A binder for this site on a cupin domain-containing protein from Nocardioides must grip a surface made largely of β-strands, where acidic and basic side chains lie among small nonpolar patches. Covering a charged group strips away its water, a cost that new polar partners have to repay. Every structure and binding outcome described here is computed rather than measured.

The target sequence is: MSAKEDGRVDLTRVAAELVGDLGNHASGRTARTIVHGSGLRTVVMALDTGRELADHKAPGPAVLQVLRGELELRWEGEVAVLREGELIPIPDAIHAVHAQTRCAFMLSVALPSA

The starting binder is a nanobody (VHH): QVQLVESGGGLVQAGGSLRLSCAASGFTFRIIKTHWYRQAPGKEREWVAAISSSGGTTHYADSVKGRFTISRDNAKNTVYLQMNSLKPEDTAVYYCNVFEKRSEFYARHYWGQGTQVTVSA

Numbering is sequential along each chain and follows no antibody scheme. At the outset, the binder's CDR1 meets target E70, E72 and R74, its framework rests against target T49, G50 and H98, and its CDR3 runs along the target segment from W75 to V81. Each variant is made from the running best, initially this design, and compared with it. All substitutions are in the binder.

The first variant is R102K/A107N, in CDR3. R102 has no steady partner, while A107 makes a backbone-to-backbone hydrogen bond with target V79. The pair is predicted to diminish binding greatly. The nanobody can no longer be placed with confidence, so there are no new contacts to explain the loss.

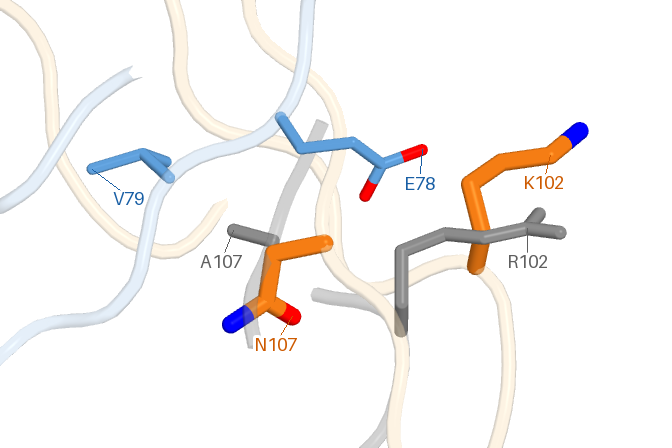
R102K/A107N overlaid on the earlier pose near target E78 and V79, with old side chains gray, new ones orange and target residues blue. Throughout, dashed lines are the polar contacts of just the one model drawn; the text goes by what most predictions agree on, which may be fewer bonds.

In A50Q/H59I/R108S, CDR2 residue A50 grazes target Q100, H59 rests against the same glutamine, and CDR3 residue R108 forms a salt bridge with target E78. The result is a large predicted loss, with no reliable pose. Removing the charge pair may contribute, but the substitutions cannot be judged separately.

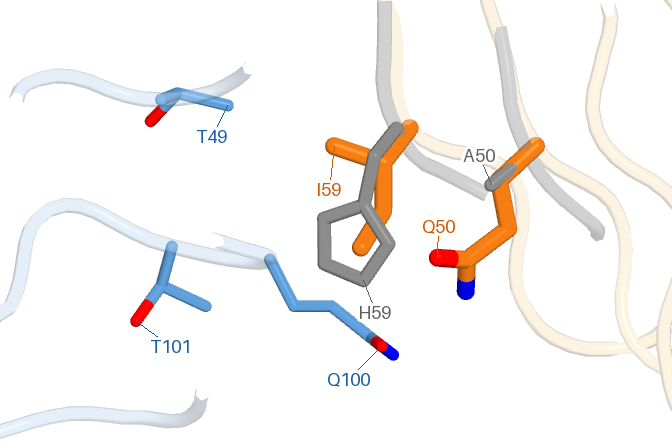
A50Q and H59I with target T49, Q100 and T101.

Y106S/R108H replaces the CDR3 tyrosine that lies against target W75, A80 and I88, along with the arginine paired with target E78. This variant comes out far behind in the prediction, and its placement is uncertain. Serine offers little nonpolar surface and histidine is mostly neutral, so the loop may lose packing and charge attraction together.

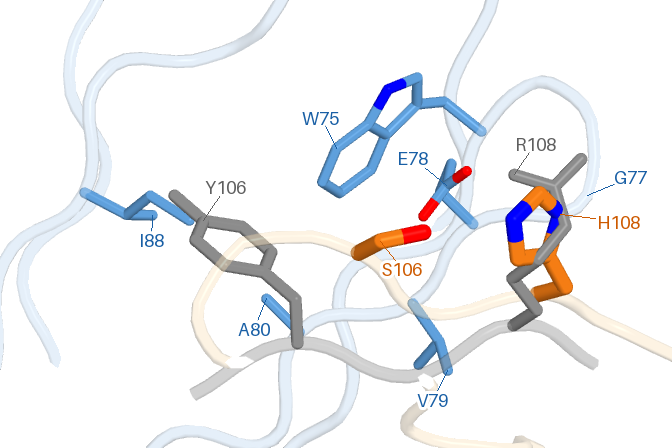
Y106S/R108H overlaid on the earlier pose near target W75, E78, A80 and I88.

F105T/A107K changes a CDR3 phenylalanine that brushes target V79, A80 and V81, and the alanine bonded to the backbone of V79. The predicted effect is strongly negative. No dependable complex emerges, leaving the cause unresolved.

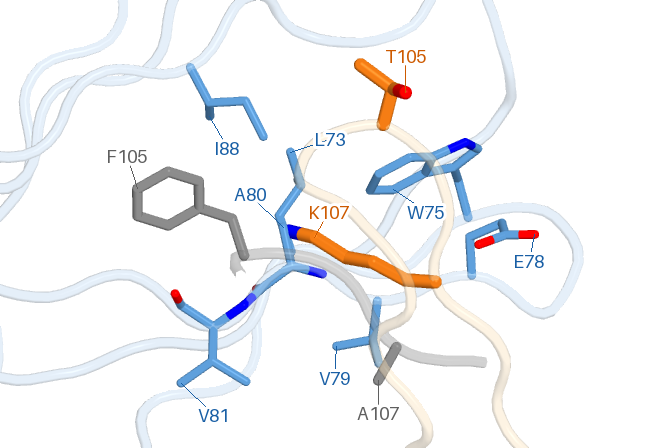
F105T/A107K overlaid on the earlier pose near target V79, A80 and V81.

R102K alone exchanges one positive side chain for another at a position without a lasting target contact. Predicted binding is essentially unchanged, and the starting design remains the running best. The lysine forms a salt bridge with target E78, but binder F99 loses its packing against target R74 and V81, perhaps cancelling the benefit. The earlier loss with R102K/A107N therefore seems to involve A107N, alone or in combination, in this background.

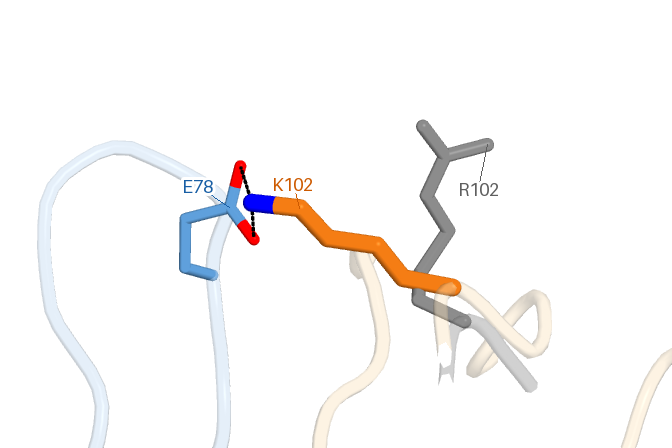
R102K with target E78.

S52Y/F99L/H109E spans two loops. In CDR2, S52 has no steady contact. In CDR3, F99 covers target E72, R74, V79 and V81, while H109 lies along target G77 to V79 and bonds to G77 backbone to backbone. The combination is predicted to boost binding and becomes the running best.

Y52 now packs against and hydrogen-bonds to target E70 and R83. L99 retains the contact with target V79, and E109 keeps the backbone bond while adding a salt bridge to target R74. Elsewhere, binder R108 gains a bond to the backbone of target E76, binder Y37 and N97 lose hydrogen bonds, and binder D62 approaches the like-charged target D48. New partners for the target's charges plausibly outweigh these costs, though no single substitution can be credited.

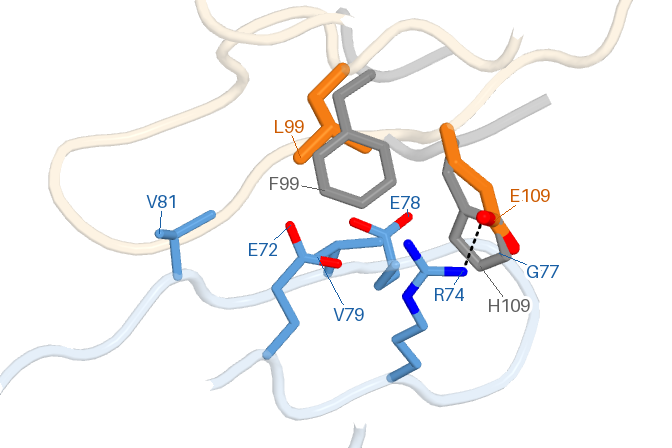
F99L and H109E with target E72, R74, G77 and V79.

H35F replaces a CDR1 histidine that hydrogen-bonds to target E72 and R74. The variant is a much poorer predicted binder and has no trustworthy pose. Phenylalanine supplies a ring without hydrogen-bonding atoms, which probably leaves these charged groups covered but unsatisfied.

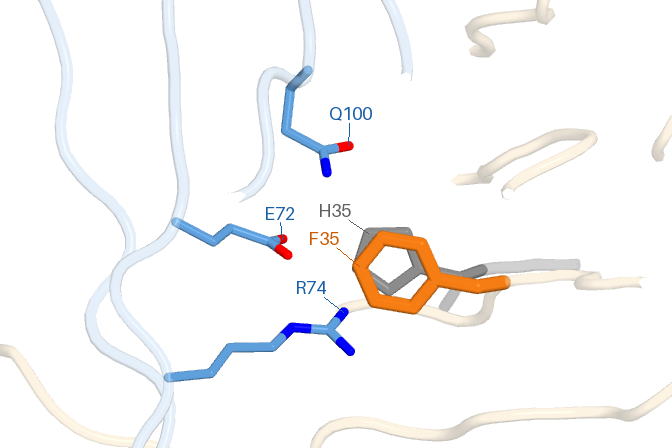
H35F with target E72, R74 and Q100.

In K33R/L99V/R108Y, CDR1 residue K33 bridges target E70 and E72 and hydrogen-bonds to Q100. L99 touches target V79, and R108 engages target E76, G77 and E78. A large predicted loss follows, and the binding geometry is unclear. Tyrosine cannot replace a salt bridge, and arginine may fit poorly where lysine sat, but neither explanation is tested alone.

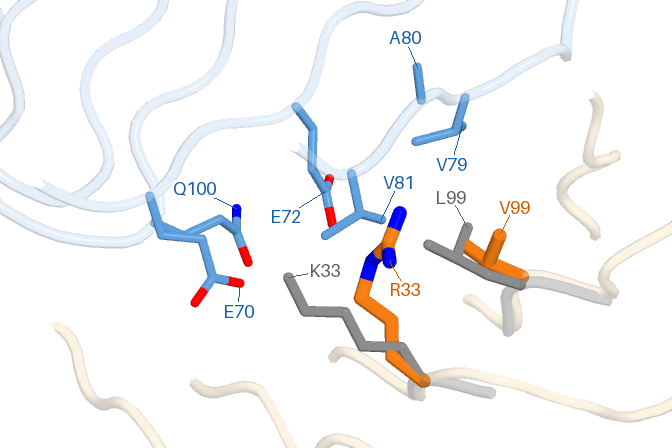
K33R and L99V overlaid on the earlier pose near target E70, E72, V79 and Q100.

F105L/E109Y alters the phenylalanine that skims target V79 to V81 and the glutamate paired with target R74. Binding is predicted to diminish sharply, and no convincing pose is found. Loss of the salt bridge is a reasonable suspect, although F105L may also contribute.

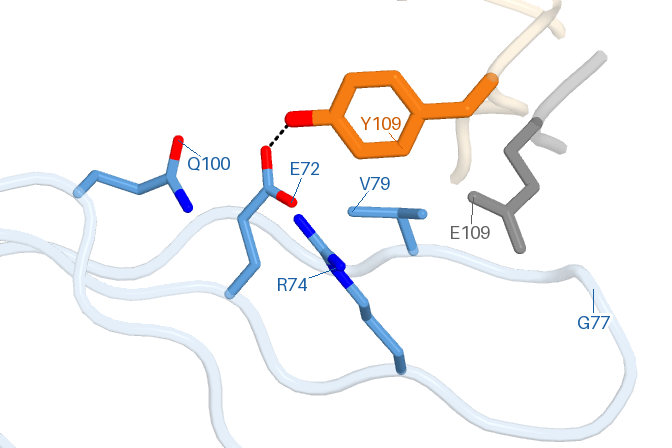
E109Y with target R74, G77 and V79.

H59A shortens a CDR2 histidine that, in the running best, hydrogen-bonds to target E70 and lies against T101. It comes out far behind in the prediction. Alanine only grazes target T49, and binder Y52 loses its packing on target E70. Binder D62 also parts from target D48, but any relief seems insufficient. The histidine probably helps seat CDR2 as well as making its own bond.

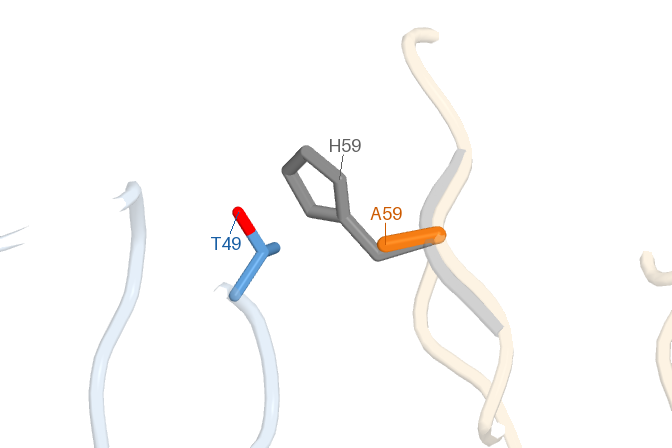
H59A with target T49.

Y52M/R108H exchanges the tyrosine spanning target E70 and R83 and the arginine paired with target E78. The predicted effect is negative. Methionine makes only faint contact with E70, while histidine hydrogen-bonds to E78 and the backbone of target G77 without forming a salt bridge. Either change could account for the loss.

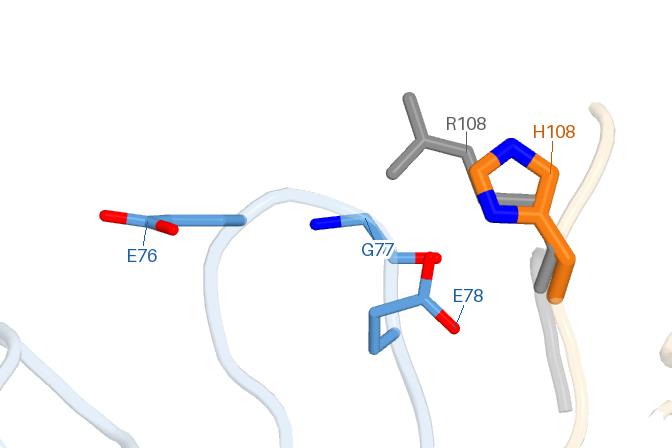
R108H with target E76, G77 and E78.

N97K/L99G/A107N lies entirely in CDR3. N97 lightly contacts target R74, L99 rests on target V79, and A107 bonds to that valine's backbone. The predicted loss is large, and the nanobody cannot be positioned reliably. Lysine may be repelled by R74, while glycine removes a nonpolar side chain and may loosen the loop. The share due to each substitution is unknown.

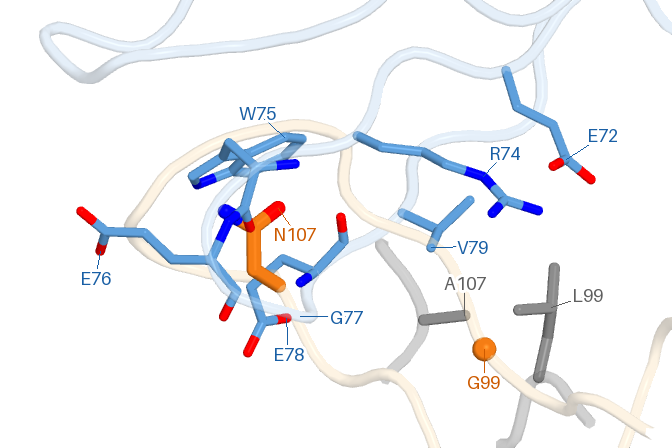
L99G and A107N overlaid on the earlier pose near target E72, R74 and V79.

Y52F removes just the hydroxyl from the tyrosine that hydrogen-bonds to target E70 and R83. The prediction is about level, so tyrosine stays. Phenylalanine lacks those bonds but packs against target E70 and V81, suggesting that the ring matters more than its hydroxyl.

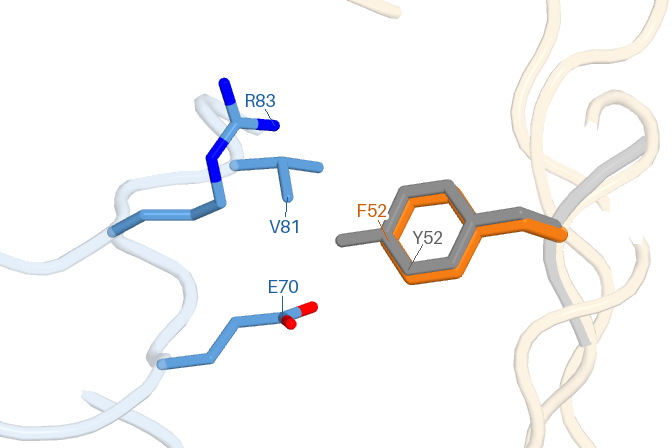
Y52F with target E70, V81 and R83.

Y52W/A107G enlarges the ring lying against target E70 and R83 and removes the methyl group from the alanine bonded to target V79. Predicted binding hardly moves, and neither substitution is kept. Tryptophan hydrogen-bonds to target E70 and rests on E70 and V81, while glycine preserves the backbone bond, which needs no side chain. Binder F105 gains a backbone bond with target V81, and binder H35 loses its bond to target R74. These changes may roughly balance, and position 52 appears to accept several aromatic shapes.

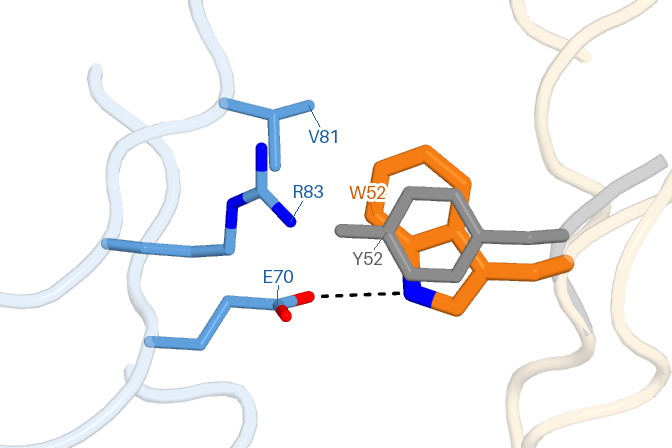
Y52W with target E70, V81 and R83.

F29R/A107N replaces a CDR1 phenylalanine with no lasting target contact and, again, the alanine bonded to target V79. The variant comes out ahead in the prediction and becomes the running best. R29 has no steady partner either. N107 keeps the backbone-to-backbone bond and adds a side-chain hydrogen bond to the backbone of V79, while binder W47 loses its packing against target H98.

The extra bond may secure CDR3 along the target strand, although an indirect effect of F29R cannot be excluded. A107N also appears in two earlier variants with large predicted losses, so its value seems to depend on the residues that accompany it.

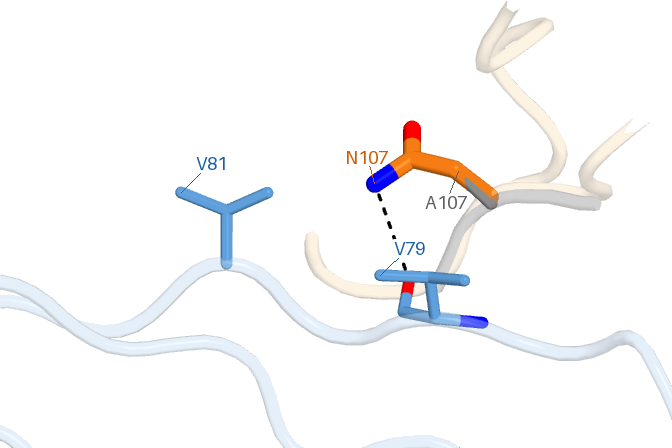
A107N with target V79 and V81.

K33L/L99F changes the lysine that engages target E70, E72 and Q100 and returns the leucine beside target V79 to phenylalanine. This is a far poorer predicted binder, with no credible pose. Since the starting design accommodates F99, K33L is the likelier cause: a nonpolar side chain cannot offset two neighboring carboxylates. The pair of substitutions leaves this unproven.

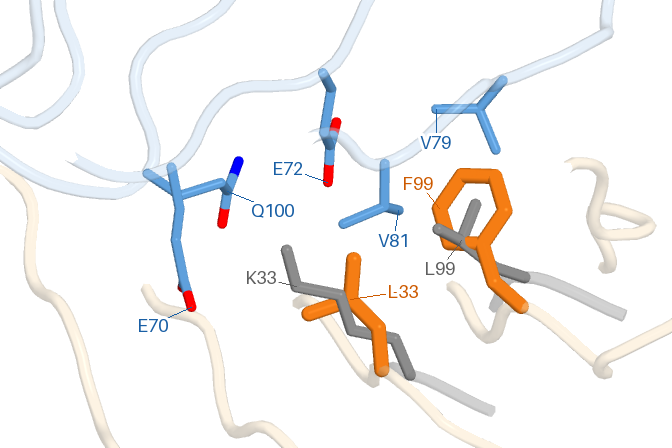
K33L/L99F with target E70, E72, V79 and Q100.

Y106I puts a branched aliphatic side chain in place of the CDR3 tyrosine that lies against target W75, A80 and I88. The result is a predicted gain, and the substitution is kept. Isoleucine stays against target W75 and packs against E78 in place of A80 and I88. The contacts alone do not explain the improvement, though a more compact nonpolar group may let the loop sit more comfortably.

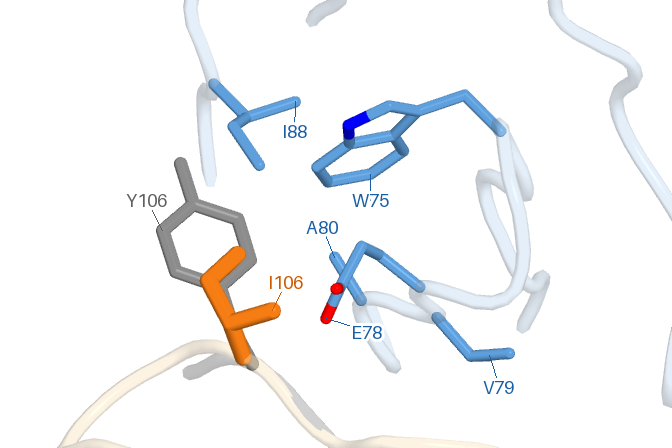
Y106I with target W75, E78, A80 and I88.

The overall best design carries F29R/S52Y/F99L/Y106I/A107N/H109E. It is a far better predicted binder than the starting nanobody, and its interface is modelled with moderate confidence.

Its sequence is: QVQLVESGGGLVQAGGSLRLSCAASGFTRRIIKTHWYRQAPGKEREWVAAIYSSGGTTHYADSVKGRFTISRDNAKNTVYLQMNSLKPEDTAVYYCNVLEKRSEFINREYWGQGTQVTVSA

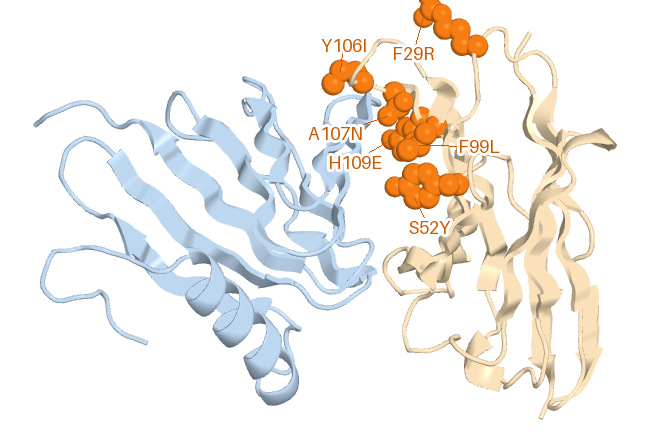
The whole final complex, with the target pale blue, the binder pale orange and the side chains that differ from the start as orange spheres.

The predictions favor a binder that gives this target's charged groups specific partners. In CDR1, that means lysine at 33 between target E70 and E72, and histidine at 35 bonded to E72. In CDR2, it means histidine at 59 and an aromatic ring at 52, both beside target E70, with tyrosine, phenylalanine and tryptophan faring about equally.

In CDR3, the favored pattern is arginine at 108 for target E78 and glutamate at 109 for target R74, supported by backbone hydrogen bonds to target G77 and V79. Medium-sized nonpolar side chains supply the packing, with leucine at 99 on target V79 and isoleucine at 106 on target W75. Asparagine at 107 adds a bond in a suitable background. Of these CDR3 preferences, only isoleucine is tested alone.

The predictions most clearly disfavor nonpolar replacements for the histidines at 35 and 59. Combined substitutions also argue against removing the charges at 33, 108 or 109, cutting 99 or 106 down to a very small residue, or placing a positive charge next to target R74.